# Shaping a minibinder for GrpE

GrpE is a bacterial protein that helps the chaperone DnaK exchange nucleotides. The site here is a largely hydrophobic helical face with neighbouring strands and charged residues along its edges. A helical minibinder of 78 residues lies across it.

Target sequence: MLENSSSGDSEQTMAEGAKIIYEKFKNVLEKEGLEKIESSGKPFDPQIHEALMMQPINDKKQHDIILDVFQEGFKLKDKLLRPSKVIVGKFEEKQENSSD

Starting binder: NEEKILKRIIYLIEIAYLRLEKYKKEKDKDAKEKLKEEIILIIEEAERLLKEGGLEGNPPFLNFDVLFEAMKEAIKNQ

Computed backbone of the complex, before any changes:
Amino acid sequence: MLENSSSGDSEQTMAEGAKIIYEKFKNVLEKEGLEKIESSGKPFDPQIHEALMMQPINDKKQHDIILDVFQEGFKLKDKLLRPSKVIVGKFEEKQENSSD
Amino acid sequence: NEEKILKRIIYLIEIAYLRLEKYKKEKDKDAKEKLKEEIILIIEEAERLLKEGGLEGNPPFLNFDVLFEAMKEAIKNQ
């Protein structure tokens, strides 16, 4: 029997379609005042960011700085639609007790 | 079937987009209000299907929740 394998991956096509529609809506909404919340590398602000976790770090300059963005936040004009979900640096000077 | 639900959601979103473009150009007050109501209903149906299909946060639809909310907010305030 001949194999008539259609290797069409409907999941991949659907993901591509969803991305196209997302960009169209985002573009129109940006003209209405939709803005992405700038998060990576910024000081954590609990009014517009939501900390998922505090990551221990050795650099004091990164204390309370957003290290990574798990989910981007958005606002429409001055209204917060969703805070950014982020990982925030927590400076902890670790004691090096167990060196082998 | 999850694939059929996803295709339905994408179709609803595309229809809402086309109506939004018409809404922005429409000058007749009654027709504009009717388009506004239609857009909200279409978006709410897409939201319902997304939640009922358990697709919230799946990669293809990651952030659609913010677009749905933004659309409803923007159209309600016009």

All structures and binding outcomes here are predicted from modelled complexes, not measured. Every change is in the binder, and each variant is built from, and compared with, the best design so far.

## 1. Asp65Glu and Leu67Gln

Problem: What happens when Asp65Glu lengthens an acid in the binder's third helix and Leu67Gln makes a nearby side chain polar?

Solution: Computed binding goes down sharply, and the variant cannot be placed reliably. Originally, Asp65 forms a salt bridge with GrpE's Arg82, while Leu67 nestles among the target's Tyr22, Phe25, Lys26 and Leu29. Burying a polar amide there is probably costly, but a disturbed salt bridge could also be responsible.

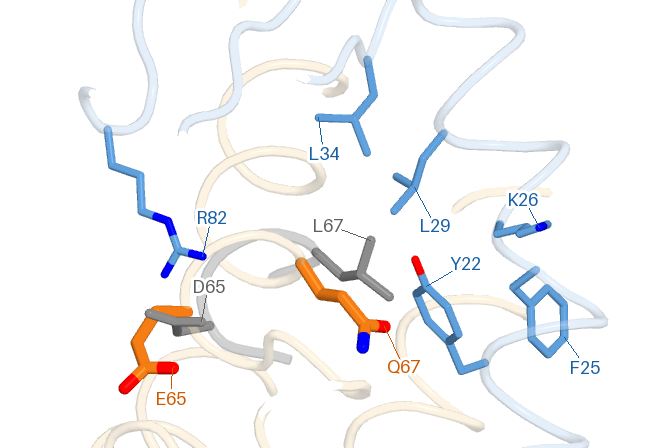
Leu67Gln and Asp65Glu near GrpE's Tyr22, Phe25, Leu29 and Arg82, with old side chains gray, new ones orange and target residues blue. Throughout, dashed lines are the polar contacts of just the one model drawn; the text goes by what most predictions agree on, which may be fewer bonds.

## 2. Glu21Gln

Problem: How does the binder respond when Glu21Gln removes a charge from its first helix?

Solution: The modelled interface holds steady. Either side chain only grazes GrpE's Val28, so the charge seems unimportant. Elsewhere, binder Met71 reaches target Leu29, and binder Glu3 loses its hydrogen bond to target Ser10. The starting design stays.

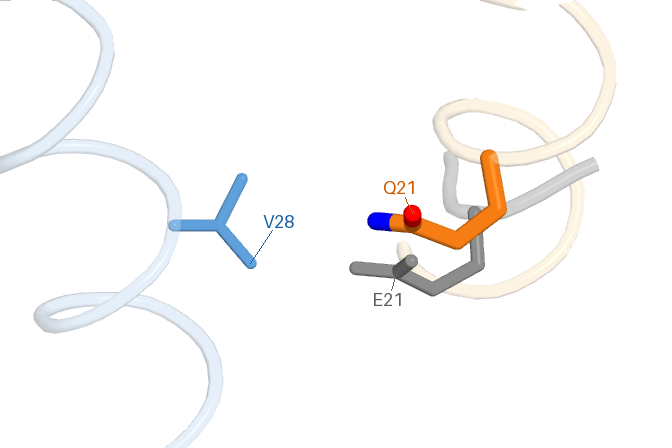
Glu21Gln beside GrpE's Val28.

## 3. Ala16Ile

Problem: What does a larger, branched side chain do in the first helix, with Ala16Ile?

Solution: The modelled interface deteriorates, leaving the binder's position uncertain. Ala16 makes only glancing contact with GrpE's Phe25. Isoleucine may crowd that ring or the binder's own core; a light contact need not mean spare room.

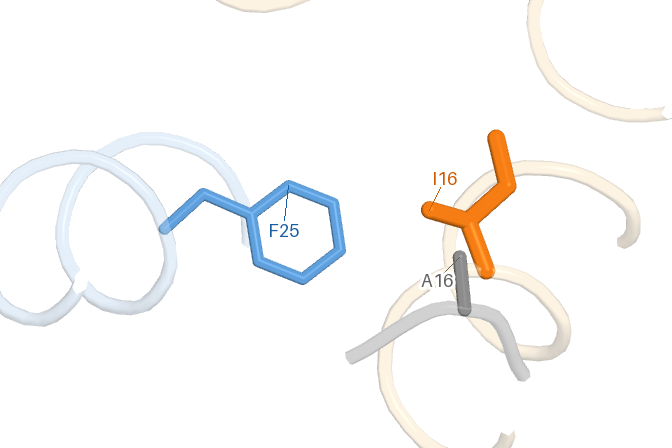
Ala16Ile next to GrpE's Phe25.

## 4. Ala70Met

Problem: How does Ala70Met, a long, flexible side chain in the third helix, fare?

Solution: Computed binding goes down steeply, and no dependable binding arrangement emerges. Ala70 rests against GrpE's Leu29. Its small methyl group probably lets the helix lie close to the target, which methionine could prevent.

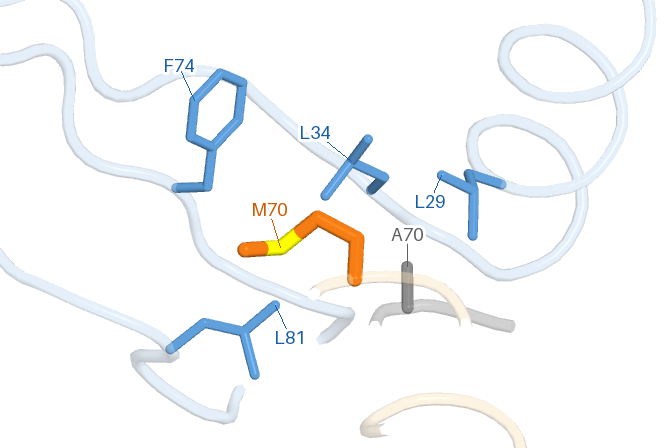
Ala70Met with GrpE's Leu29, Leu34, Phe74 and Leu81.

## 5. Val66Lys

Problem: What follows when Val66Lys brings a positive charge to the third helix?

Solution: The modelled interface deteriorates badly, with no trustworthy placement of the binder. Val66 sits against GrpE's Phe74, Leu81 and Arg82. Lysine likely fits poorly here, being longer than valine and carrying a positive charge toward hydrophobic residues and an arginine.

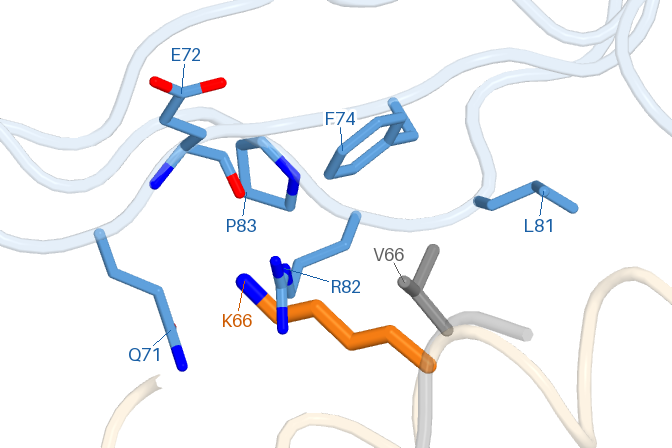
Val66Lys, laid onto the earlier design's pose, near GrpE's Phe74, Leu81 and Arg82.

## 6. Leu6Val and Glu14Ser

Problem: What is the effect of shortening side chains in the first helix with Leu6Val and Glu14Ser?

Solution: Computed binding is about the same. Valine keeps leucine's contact with GrpE's Met14, while serine only brushes the target's Ile21, which glutamate leaned against. Both positions appear tolerant, but neither change is kept.

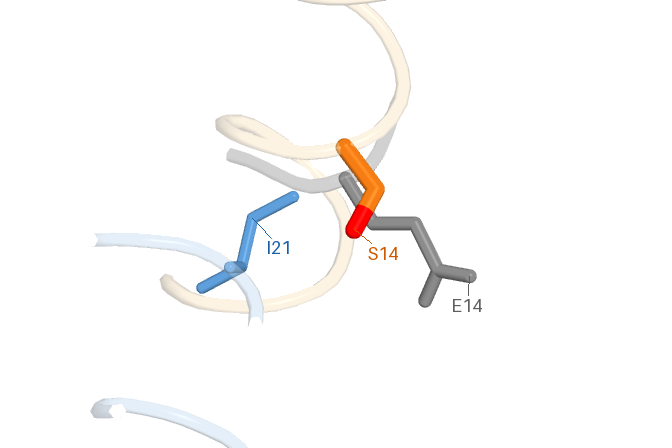
Glu14Ser beside GrpE's Ile21.

## 7. Ile10Leu

Problem: Does the branching of a first-helix side chain matter, as in Ile10Leu?

Solution: The modelled interface is neither better nor worse. Isoleucine touches GrpE's Met14 and Ala18, whereas leucine touches Ala18 and Ile21, apparently trading one hydrophobic contact for another. Binder Met71 also reaches target Leu29. Ile10 stays.

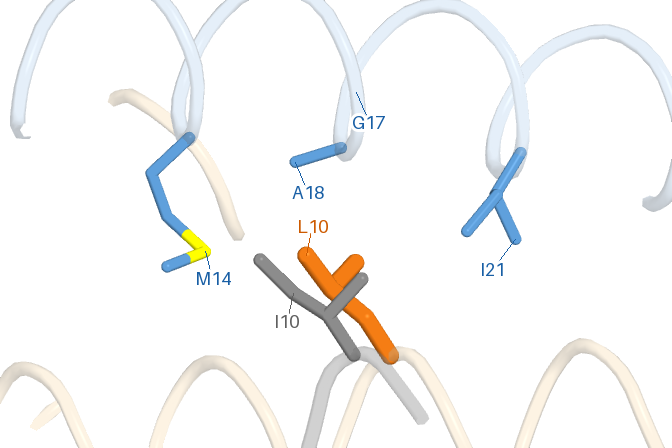
Ile10Leu among GrpE's Met14, Gly17, Ala18 and Ile21.

## 8. Asn63Ser

Problem: What does Asn63Ser, a smaller polar residue just before the third helix, do?

Solution: Computed binding goes down a long way, and the model cannot settle on a placement. Asn63 lies against GrpE's Tyr22 and hydrogen-bonds to the target's Arg82. Serine can form hydrogen bonds too, but may be too short to serve both partners.

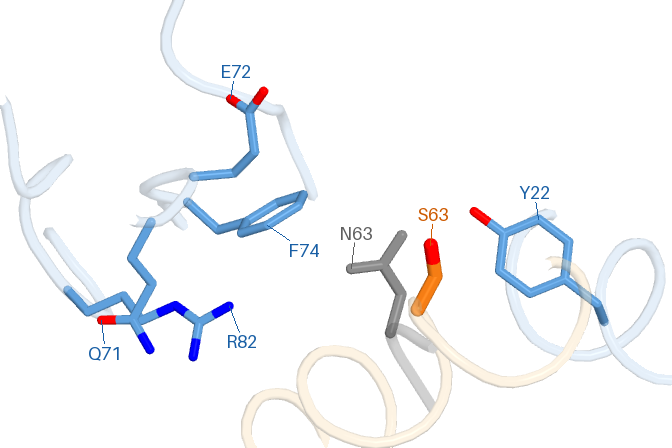
Asn63Ser near GrpE's Tyr22, Phe74 and Arg82.

## 9. Asn63Phe and Met71Gln

Problem: How does an aromatic ring in the loop, Asn63Phe, combine with a polar residue in the third helix, Met71Gln?

Solution: The modelled interface deteriorates severely, and the binder's location becomes unclear. Phenylalanine's side chain cannot supply asparagine's hydrogen bond to GrpE's Arg82, and glutamine replaces methionine's hydrophobic contact with the target's Phe25. Either could hurt, though the serine result already suggests that position 63 is demanding.

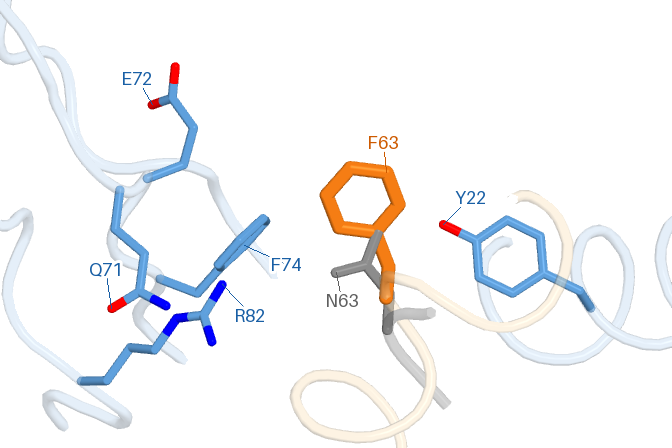
Asn63Phe near GrpE's Tyr22, Phe74 and Arg82.

## 10. Met71Val

Problem: What happens when Met71Val puts a shorter, branched hydrophobic residue in the third helix?

Solution: The modelled interface improves. Methionine contacts GrpE's Phe25, while valine meets both Phe25 and Leu29. Binder Leu20 also gains target Phe25, and binder Pro60 gains target Ala18. Methionine reached Leu29 in earlier variants without benefit, so a snugger overall fit is the likelier explanation. This becomes the best design so far.

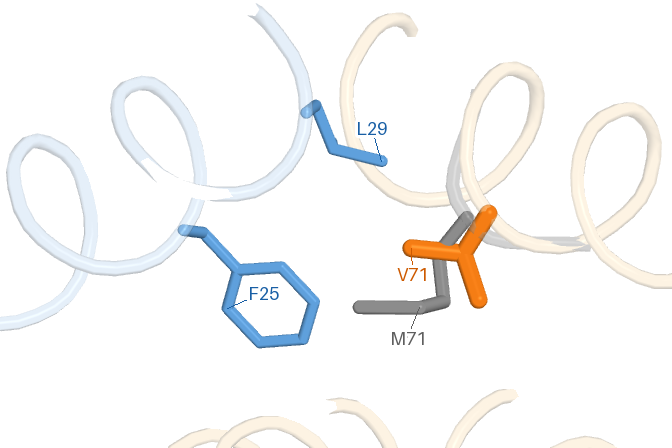
Met71Val against GrpE's Phe25 and Leu29.

## 11. Asp30Lys

Problem: What comes of reversing a charge in the binder's second helix with Asp30Lys?

Solution: Computed binding barely moves. Neither residue makes lasting contact with GrpE, which probably explains the indifference. The Met71Val design remains the best so far.

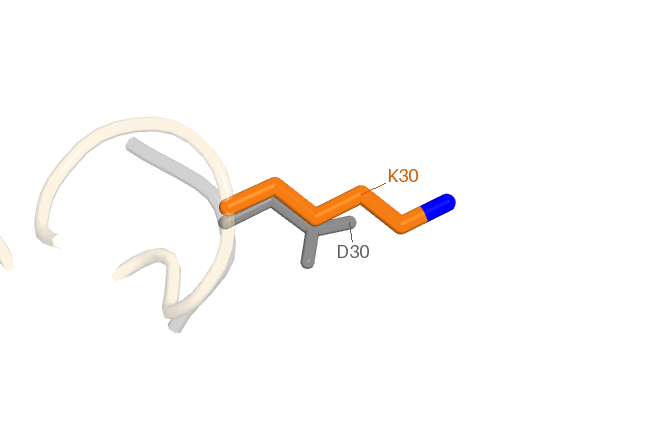
Asp30Lys, with no target residue close enough to be drawn.

## 12. Leu6Ile and Ile13Met

Problem: How do the hydrophobic swaps Leu6Ile and Ile13Met affect the first helix's fit?

Solution: Computed binding goes up. The partners stay the same: GrpE's Met14 for position 6, and the target's Ile21 and Phe25 for position 13. Binder Ile10 gains target Gly17, while binder Leu67 loses target Lys26. Flexible methionine may settle in more comfortably, but neither change can be credited alone. Both are carried forward.

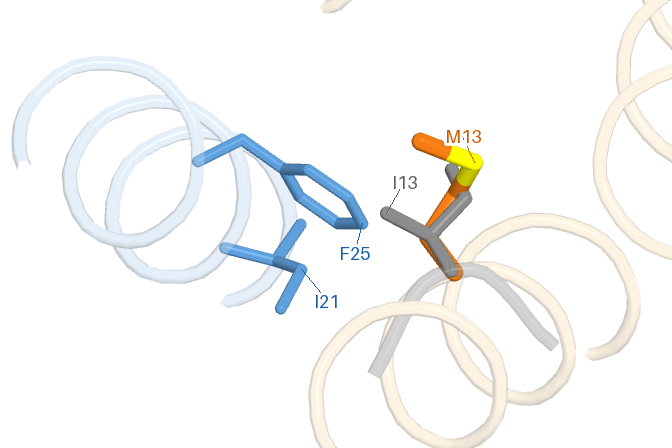
Ile13Met against GrpE's Ile21 and Phe25.

## 13. Pro60Asp

Problem: What does Pro60Asp, replacing a rigid ring with an acid, do in the loop before the third helix?

Solution: The modelled interface improves. Proline touches GrpE's Ala15 and Ala18, whereas aspartate retains only Ala15, so the contacts do not explain the gain. The loop may relax without proline's constraint. Asp60 joins Ile6, Met13 and Val71 in the best design so far.

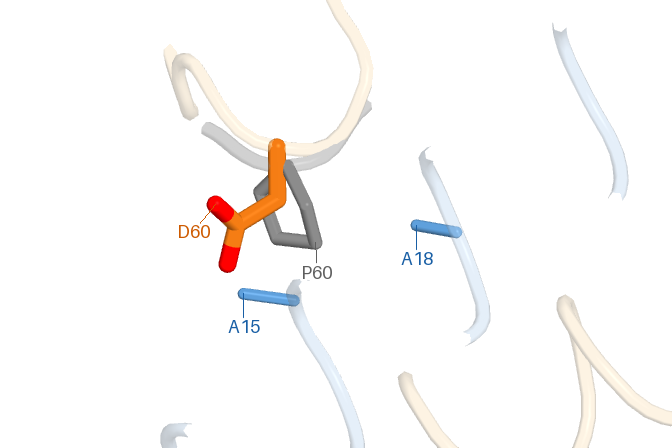
Pro60Asp near GrpE's Ala15 and Ala18.

## 14. Lys24Leu and Val66Trp

Problem: What results from more hydrophobic side chains in the first and third helices, Lys24Leu and Val66Trp?

Solution: Computed binding goes down heavily. Binder Lys24 touches GrpE's Val28 and forms a salt bridge with target Glu32; leucine merely rests against Glu32. Tryptophan keeps valine's contacts with the target's Phe74 and Arg82 and adds Tyr22 and Leu34.

Meanwhile, binder Asp65 loses its salt bridge to target Arg82, binder Asn63 loses target Phe74, and binder Phe64 loses target Ala18. A new salt bridge from binder Glu14 to GrpE's own Lys24 does not compensate. Crowding by tryptophan and the loss of lysine's charge are both plausible causes.

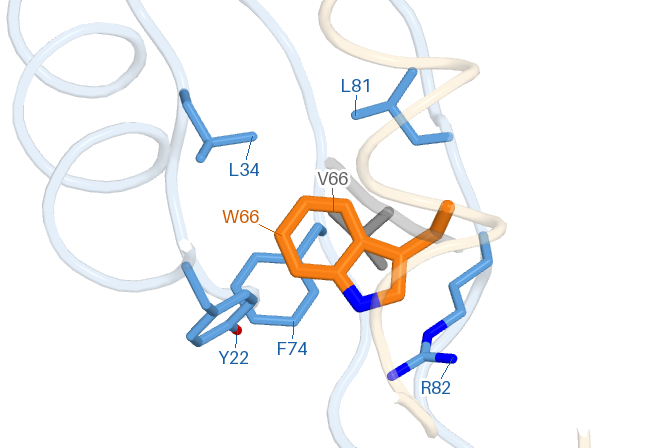
Val66Trp among GrpE's Tyr22, Leu34, Phe74, Leu81 and Arg82.

## 15. Ile15Lys

Problem: How does Ile15Lys, exchanging a hydrophobic residue for a charged one in the first helix, play out?

Solution: The modelled interface is essentially unchanged. Neither side chain engages GrpE consistently, so this position seems to lie outside the binding face. The change is not kept.

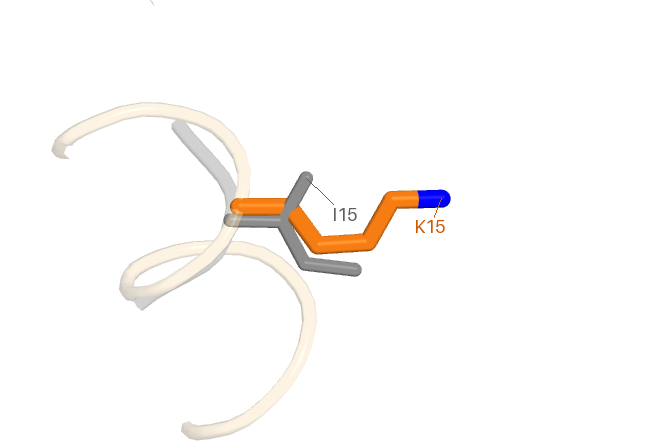
Ile15Lys, with no target residue near enough to show.

## 16. Glu14Asp

Problem: What happens when Glu14Asp shortens a first-helix acid while keeping its charge?

Solution: Computed binding stays level. Glutamate lies against GrpE's Ile21, while aspartate only skims the target's Ile21 and Lys24. As with serine, loosening this contact appears to cost little. Glu14 remains.

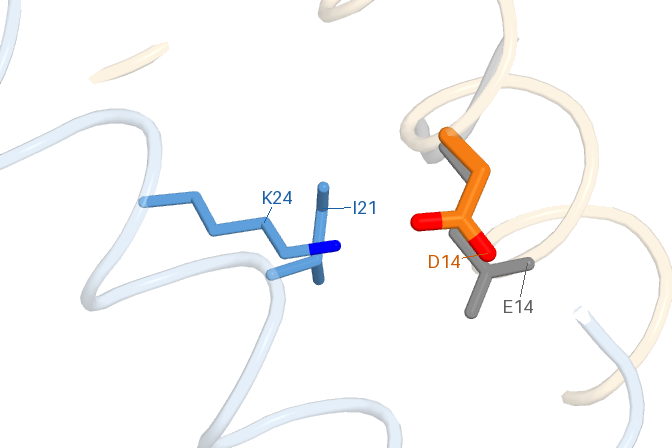
Glu14Asp beside GrpE's Ile21 and Lys24.

## 17. Ile10Asp

Problem: What does a short acid do in the first helix, with Ile10Asp?

Solution: The modelled interface deteriorates greatly. Isoleucine covers GrpE's Met14, Gly17 and Ala18, but aspartate scarcely reaches Ala18. Binder Glu3 loses its hydrogen bond to target Ser10, although binder Glu14 gains a salt bridge with target Lys24. Since leucine was tolerated, this patch probably needs hydrophobic cover more than one exact shape.

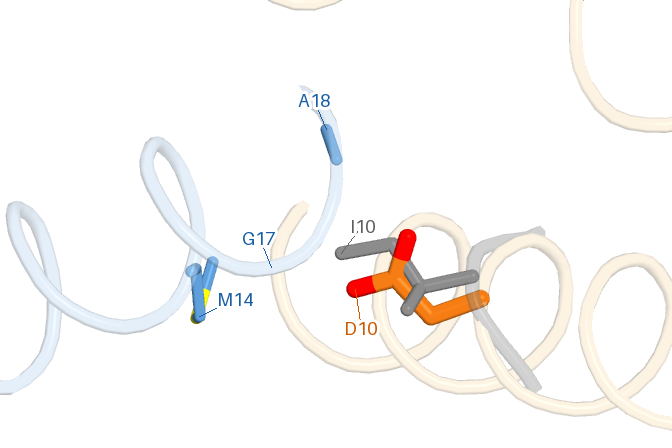
Ile10Asp facing GrpE's Met14, Gly17 and Ala18.

## 18. Ala70Ile and Glu73Phe

Problem: How does the third helix fare with the bulkier hydrophobic residues of Ala70Ile and Glu73Phe?

Solution: Computed binding goes down sharply. Isoleucine extends alanine's contact with GrpE's Leu29 to the target's Leu34, Phe74 and Leu81. Phenylalanine keeps glutamate's contacts with target Leu76 and Lys79 and adds Leu81, but gives up the Lys79 salt bridge. Binder Asn63 also loses target Phe74.

Touching more of the target evidently need not mean fitting it better. Crowding at position 70 would agree with the methionine result, though the lost salt bridge may contribute.

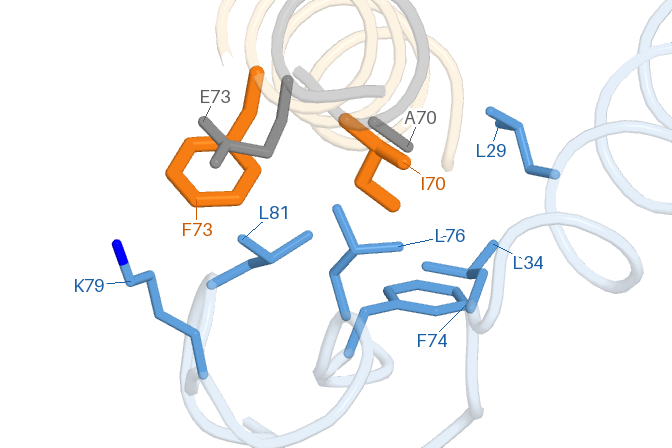
Ala70Ile and Glu73Phe with GrpE's Leu29, Leu34, Phe74, Leu76, Lys79 and Leu81.

## 19. Ile10Arg and Tyr17Leu

Problem: What follows when Ile10Arg adds a positive charge to the first helix and Tyr17Leu removes an aromatic ring?

Solution: The modelled interface deteriorates. Arginine retains GrpE's Gly17 and Ala18 but loses Met14. Leucine keeps tyrosine's contacts with the target's Lys24, Phe25 and Val28 but loses Ile21. Other contacts shift in both directions, and binder Glu2 comes close to the like-charged target Glu11. Poorer hydrophobic cover is a plausible cause, but the two changes cannot be separated.

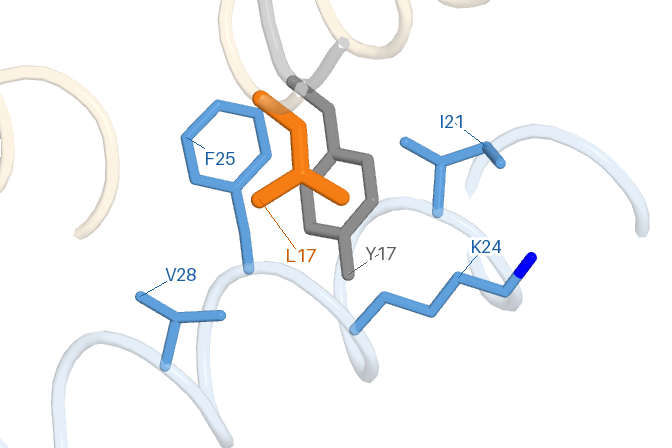
Tyr17Leu against GrpE's Ile21, Lys24, Phe25 and Val28.

## The resulting design

The best design overall is variant 13, carrying Leu6Ile, Ile13Met, Pro60Asp and Met71Val. Its computed binding is far above that of the start, and its interface is predicted with confidence.

Final binder: NEEKIIKRIIYLMEIAYLRLEKYKKEKDKDAKEKLKEEIILIIEEAERLLKEGGLEGNPDFLNFDVLFEAVKEAIKNQ

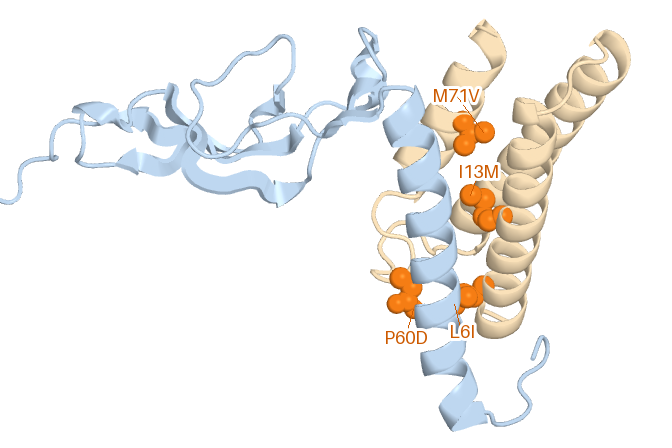
The final complex, with GrpE pale blue, the binder pale orange and the side chains that differ from the start as orange spheres.

## What GrpE wants from a binder

The predictions favor hydrophobic cover along GrpE's helical face from Met14 to Leu29. The binder's first helix provides it through Ile6, Ile10, Met13, Tyr17 and Leu20, and the third through Phe64, Leu67 and Val71. Position 10 accepts isoleucine or leucine, and compact valine is preferred to methionine at 71. Small side chains are favored at binder Ala16 and Ala70, and a compact hydrophobic one at Val66, against target Phe74.

Around this core, the favored design pairs binder Asn63 and Asp65 with target Arg82, binder Glu73 with target Lys79, and binder Lys24 with target Glu32. Only Asn63 was changed in isolation, so the evidence for the salt bridges is less direct. Aspartate is favored over proline at binder position 60, while positions 14, 15, 21 and 30 tolerate the changes tried.

The predictions argue against charges at binder positions 10 and 66, extra bulk at 16 and 70, and giving up polar partners in return for more hydrophobic contact.